Scientist: The binder covers a mostly helical, largely hydrophobic surface of a DUF6457 domain-containing protein from Actinomycetes.

The target is: MADHDGRNCSGDKAGKPPASEAEKMRIMHLWLEAVCHELNVDPDLLNDIAQPALGLISDVAHGPSRPGAPMTALALGLATQPGEGREEIASRITRLVQLARTWEAPTP

The starting minibinder is: SKEKIKELIEKLEEAAKDGDIREIFKTLEEIFMEMEDEDDDDVWKQLSLLAFLFGLINYQNGGGNNKKRIEAAVKLIIKAIEEFLS

This is the structural model for those sequences.
């Protein structure tokens, strides 16, 4: 017999509090570790460059092109050669940040 | 539009099954252009880090057959996109 239940529907607007920045970083780290495990990638490399990579992603998304941010990140991964590590990747990130901050689309 | 993105996801799945890397890149570009008005930075951060990993695994494996890893990486990207659409 489910004919009058009640109820209720009087909803307060109970939203969850936003996660702190530290909590967001912890969740992202755990997620990236799971992704690396799934893809058989060394998570130490990704952890070493995640913060500078996120900075680049933000600069591209807020500067030249928002949809260009993931394509730039894809290009960064493709450019990484076997045997390269944090320093080589960080150097490329630095150059791409400089490009993102100075680049203007050509006028047709 | 959501309908266009769903169409592009099907195209991306077929490209991944074929191991057609150029078609995968082209289709990803089209999907991200369709999502251009998304303003949640966390969506773009997640998609960007997955795209970085996809690029990394394609090159570091020396061009050997890693179709299974390509399909796994594409599946993770699709899952992230589908969560945005829902």
């Amino acid at each position: 017999m489910a004919d009058h239940d009640g109820r209720n529907c009087s909803g307060d607007k109970a939203g969850k509090p936003p996660a702190s920045e530290a909590e967001k970083m912890r969740i992202m780290h755990l997620w990236l570790e799971a992704v690396c495990h799934e893809l058989n990638v060394d998570p130490d490399l990704l952890n070493d460059i995640a913060q500078p990579a996120l900075g680049l992603i933000s600069d591209v998304a807020h500067g030249p092109s928002r949809p260009g941010a993931p394509m730039t990140a894809l290009a960064l991964g493709l450019a990484t050669q076997p045997g390269e590590g944090r320093e080589e990747i960080a150097s490329r990130i630095t150059r791409l940040v400089q490009l993102a901050r100075t680049w203007e689309a050509p006028t047709p | 539009s959501k309908e266009k993105i769903k169409e592009l996801i099907e195209k991306l799945e077929e490209a991944a099954k074929d191991g057609d890397i150029r078609e995968i890149f082209k289709t990803l570009e089209e999907i991200f252009m369709e999502m251009e008005d998304e303003d949640d930075d966390d969506v773009w951060k997640q998609l960007s880090l997955l795209a970085f990993l996809f690029g990394l695994i394609n090159y570091q494996n020396g061009g050997g057959n890693n179709k299974k890893r390509i399909e796994a990486a594409v599946k993770l990207i699709i899952k992230a996109i589908e969560e945005f659409l829902s």

How do they meet?

Colleague: Every structure and binding effect we discuss is inferred by computation, not observed. The binder's third helix supplies most of the contacts, with helix 2 lying against target P67, P70, M71, L74 and L78, and helix 4 against target V35 and L39.

Scientist: What happens with S48Y in helix 3 and Y59S in the following loop?

Colleague: The modelled interface deteriorates sharply. Originally, S48 sits against target I57 and P70, while Y59 covers target L78, T80, Q81 and P82. The new design has no reliable placement. Crowding at 48 or lost aromatic packing at 59 could be responsible.

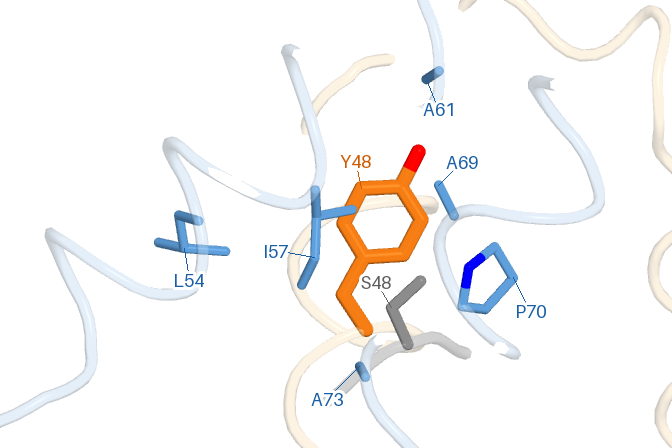
S48Y, with the old side chain gray, the new one orange, and target residues including I57 and P70 blue. Only one of the repeated predictions is pictured each time, with dashes for its possible hydrogen bonds; some don't hold up in repeat predictions, and the text doesn't count them.

Scientist: And Q46Y with G55Q, both in helix 3?

Colleague: Again the modelled interface deteriorates greatly. Q46 only grazes target W31, and G55 lightly meets target L74, G77 and L78. Glutamine may not fit in glycine's space, but the new arrangement is uncertain and neither edit is isolated.

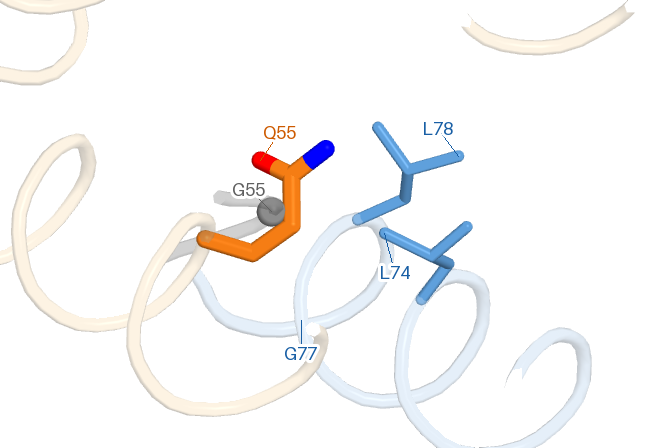
G55Q beside target L74, G77 and L78.

Scientist: What about F25Y in helix 2?

Colleague: The modelled interface holds steady. Either ring rests on target L74 and L78, so the hydroxyl seems to add little. F25 stays.

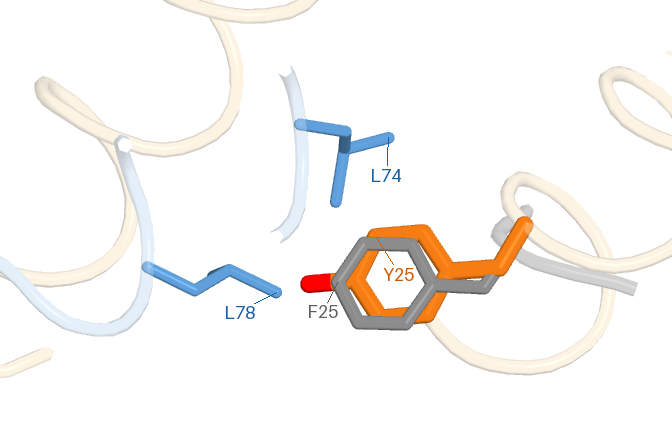
F25Y with target L74 and L78.

Scientist: How does A51S in helix 3 fare?

Colleague: It leaves the modelled interface much the same and is not kept. Serine, nearly as small as alanine, preserves the contacts with target P70 and L74.

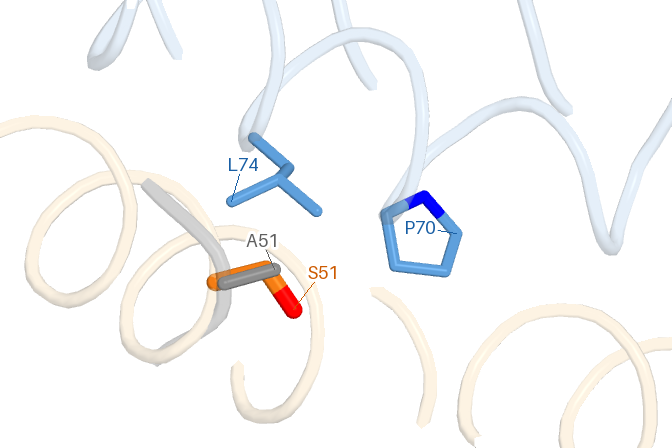
A51S with target P70 and L74.

Scientist: Suppose that helix takes Q46L and F52M.

Colleague: The modelled interface deteriorates severely. Position 46 still just brushes target W31. F52 nestles among target L46, I49, A73, L76 and G77, whereas methionine loses target L46 and G77 and picks up A53. A flexible chain may fill this hydrophobic patch less well than a ring, though Q46L could contribute too.

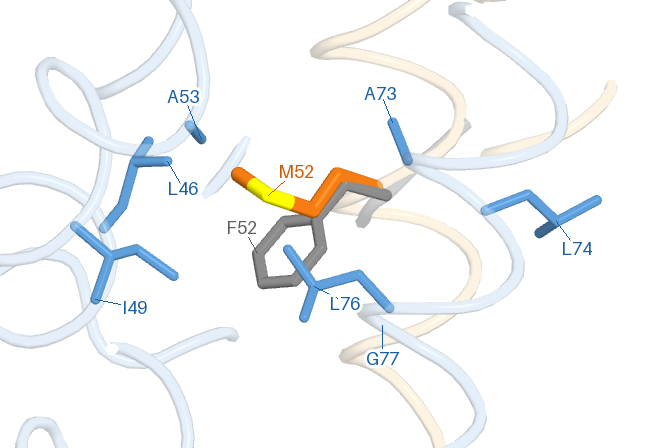
F52M among target residues including L46, I49, A53 and G77.

Scientist: And Q46E with N58A, also in helix 3?

Colleague: The modelled interface improves, and this becomes the working design. Before and after, position 46 skims target W31 and position 58 skims target L78. Binder L76 gains packing against target W31, but that also appears in designs that make no difference. The contacts don't explain the gain, and neither edit alone can take credit.

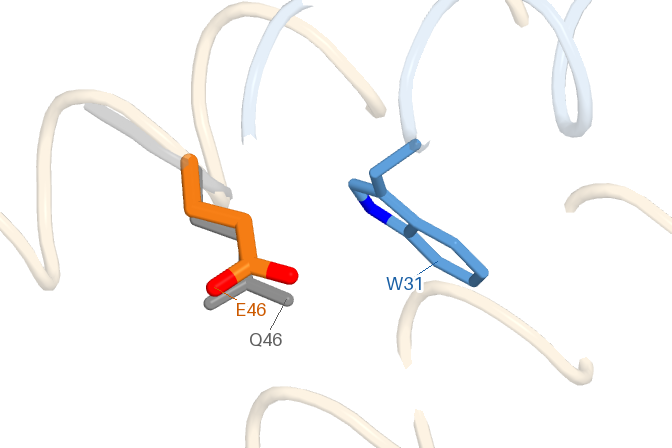
Q46E near target W31.

Scientist: What does D39L do, in the loop before helix 3?

Colleague: It makes the modelled interface deteriorate markedly. Aspartate scarcely contacts target R66, while the leucine forms a backbone hydrogen bond to it, and binder D41 adds a salt bridge. However, binder E38 loses its bond to that arginine, binder F32 leaves target P67, and binder L49 leaves target I57. Replacing a charge with a hydrophobic group may rearrange the loop at its neighbours' expense.

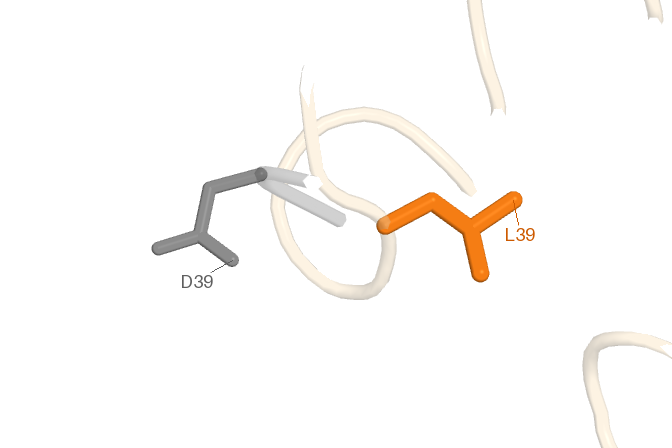
D39L, with the old binder laid onto the new pose.

Scientist: And I9L in helix 1?

Colleague: There is no real change in the modelled interface, so I9 remains. Neither side chain makes lasting contact with the target.

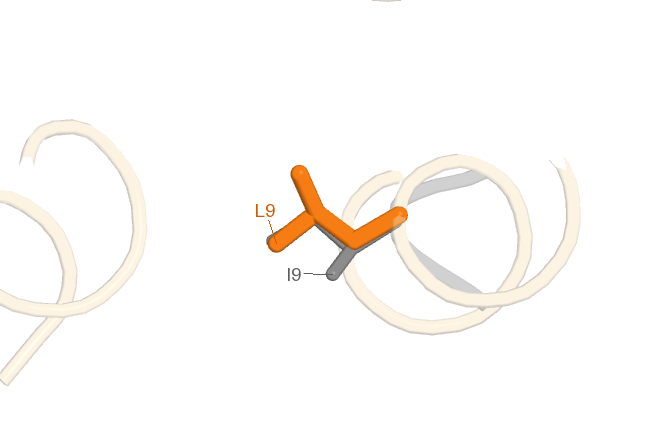
I9L, with no target residue close enough to draw.

Scientist: What comes of L49M in helix 3?

Colleague: With this edit the modelled interface improves. Methionine keeps leucine's contacts with target L32, L54 and I57 and also reaches target L46 and A53. Its longer, unbranched chain probably follows this hydrophobic surface more closely. Binder G55 also gains a hydrogen bond to target L78, backbone to backbone. L49M joins Q46E and N58A in the working design.

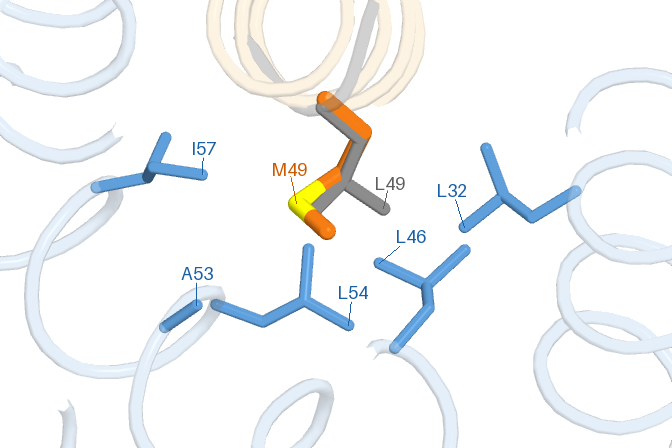
L49M among target L32, L46, A53, L54 and I57.

Scientist: How about A51T?

Colleague: The modelled interface is essentially unchanged. Threonine retains the packing against target P70 and L74 and hydrogen-bonds to the P70 backbone, but binder G55 loses its bond, perhaps cancelling the gain. Alanine stays.

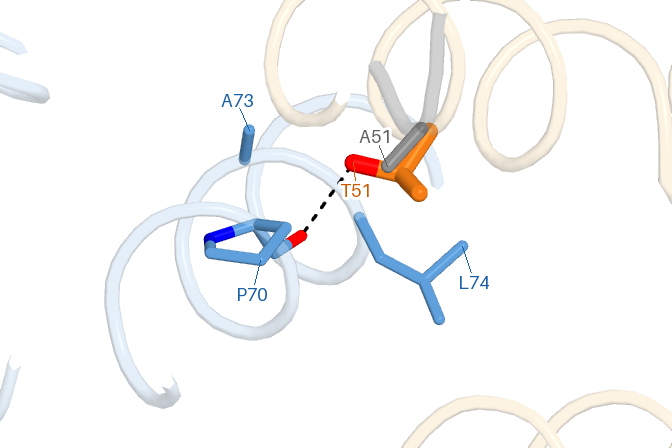
A51T beside target P70, A73 and L74.

Scientist: And R69L in helix 4?

Colleague: That leaves the modelled interface about level. Arginine's hydrogen bond to the backbone of target L39 gives way to hydrophobic contact with the same residue, and the binder's G55 bond disappears. The trade seems even, and R69 is retained.

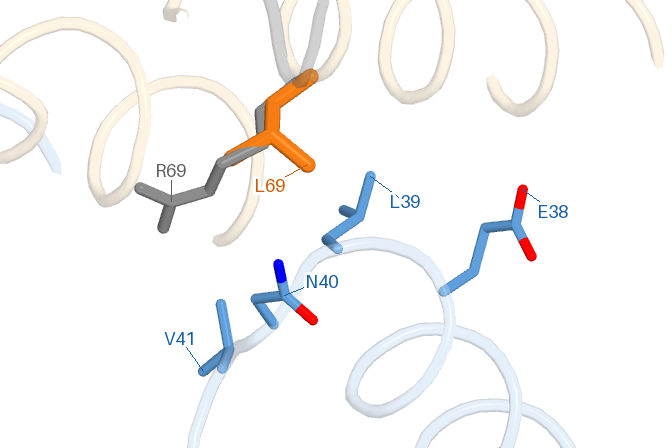
R69L near target E38, L39, N40 and V41.

Scientist: What follows from F52I?

Colleague: The modelled interface deteriorates steeply. Of the ring's partners, isoleucine keeps only target A73. Binder M49 also trades target A53 for A50, and binder G55 loses its bond. A shorter, branched side chain apparently cannot span the patch.

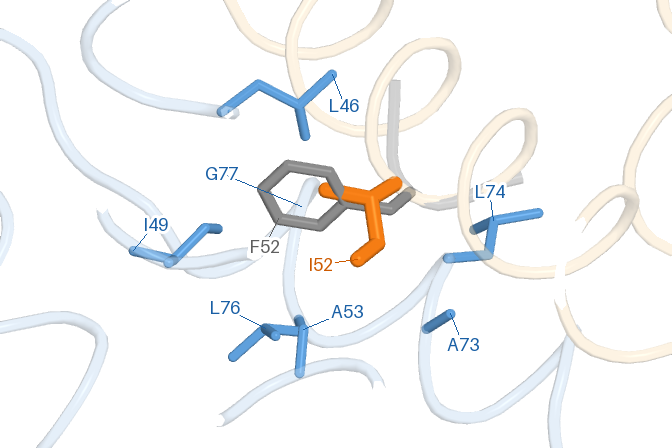
F52I among target residues including L46, I49, A73 and L76.

Scientist: And E29R in helix 2?

Colleague: The modelled interface hardly shifts, so E29 stays. Both residues lie against target M71, suggesting that their carbon chains matter more here than their charges.

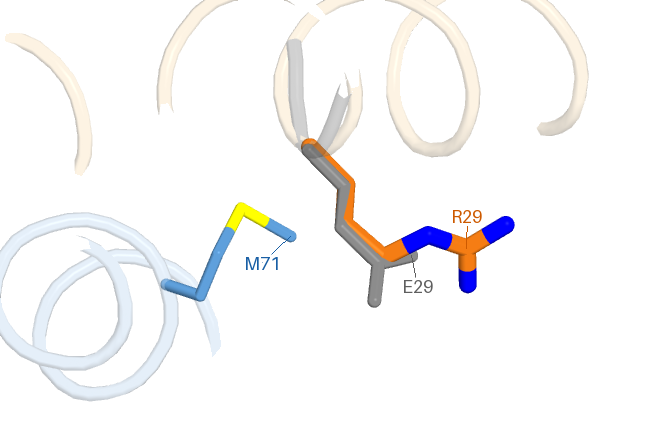
E29R beside target M71.

Scientist: What about D37G in the loop after helix 2, with L56I in helix 3?

Colleague: Together they make the modelled interface deteriorate. Position 37 remains at the fringe of target R66. Position 56 exchanges target V41 and T80 for G77, and the binder's G55 bond goes, although binder Y59 gains contacts with target Q81 and P82. Altered branching or a looser loop might explain it.

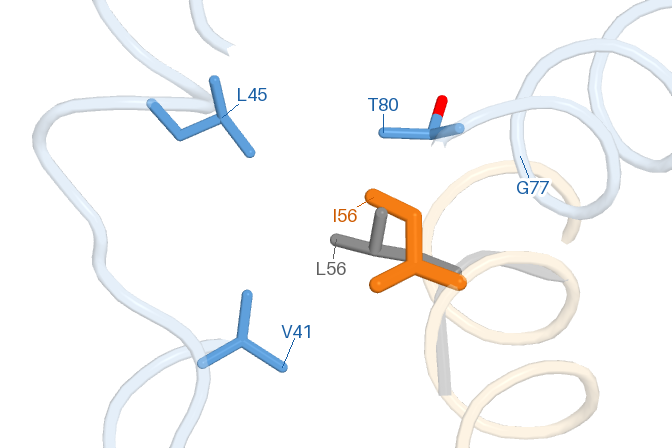
L56I with target V41, L45, G77 and T80.

Scientist: And D37G paired with F32Y in helix 2?

Colleague: Here too the modelled interface deteriorates. Tyrosine keeps phenylalanine's contacts with target P67, P70 and M71, position 37 still only grazes target R66, and binder G55 loses its bond. The flexible glycine common to both designs is a suspect, but it never appears alone.

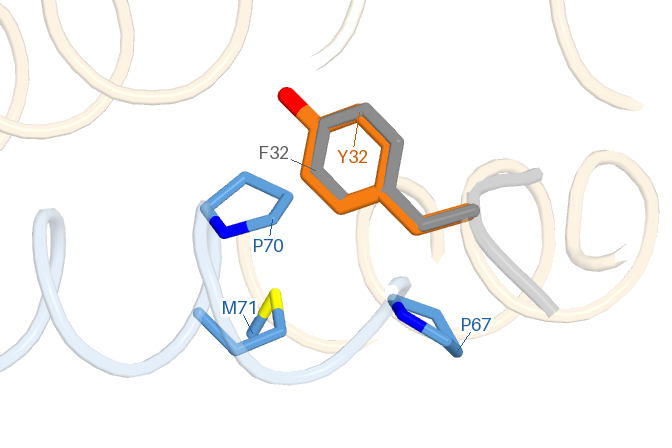
F32Y against target P67, P70 and M71.

Scientist: What does F52M do by itself?

Colleague: The modelled interface deteriorates relative to the working design. Methionine again gives up target L46 and G77 for A53, and the binder's G55 bond is lost. With the edit isolated, the likely reading is that this patch prefers a broad, flat ring.

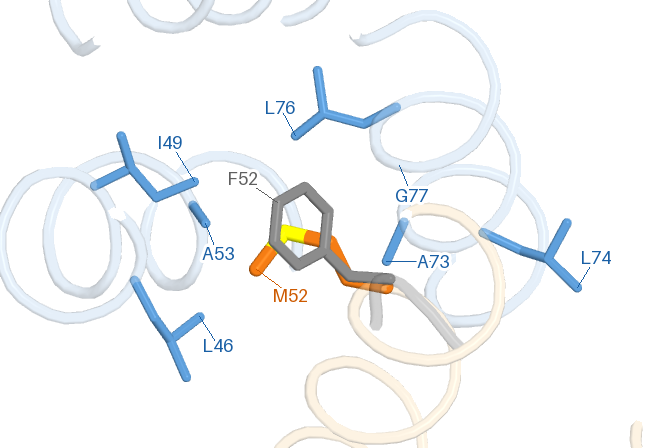
F52M with target residues including L46, A53, L76 and G77.

Scientist: Which design comes out best overall?

Colleague: The one carrying Q46E, L49M and N58A. Its modelled interface improves greatly on the start and is predicted with confidence. It includes salt bridges from binder D42 to target K24 and from binder K45 to target E21.

Its sequence is: SKEKIKELIEKLEEAAKDGDIREIFKTLEEIFMEMEDEDDDDVWKELSMLAFLFGLIAYQNGGGNNKKRIEAAVKLIIKAIEEFLS

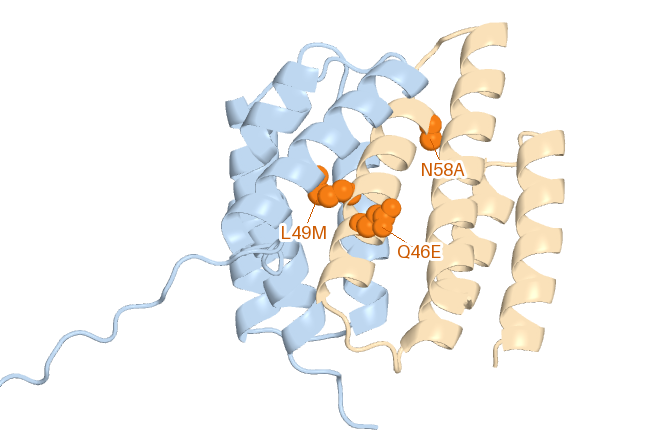
The final complex, with the target pale blue, the binder pale orange, and the Q46E, L49M and N58A side chains as orange spheres.

Scientist: So what does this target want from a binder?

Colleague: The predictions favor a closely fitted hydrophobic face on binder helix 3, with phenylalanine at 52 and a long, flexible methionine at 49. Binder F32 and W44 cover target P67 and P70, while the binder's acidic loop meets target R66. Glutamate at binder position 46 and alanine at 58 are favored as a pair. Small side chains all serve at binder position 51, and F25Y, E29R and R69L are tolerated.

The predictions argue against methionine or isoleucine at binder position 52 and leucine at 39. Less certainly, since these edits come only in pairs, they discourage bulk at 48 or 55, large hydrophobic residues at 46, glycine at 37, and F32Y, L56I and Y59S.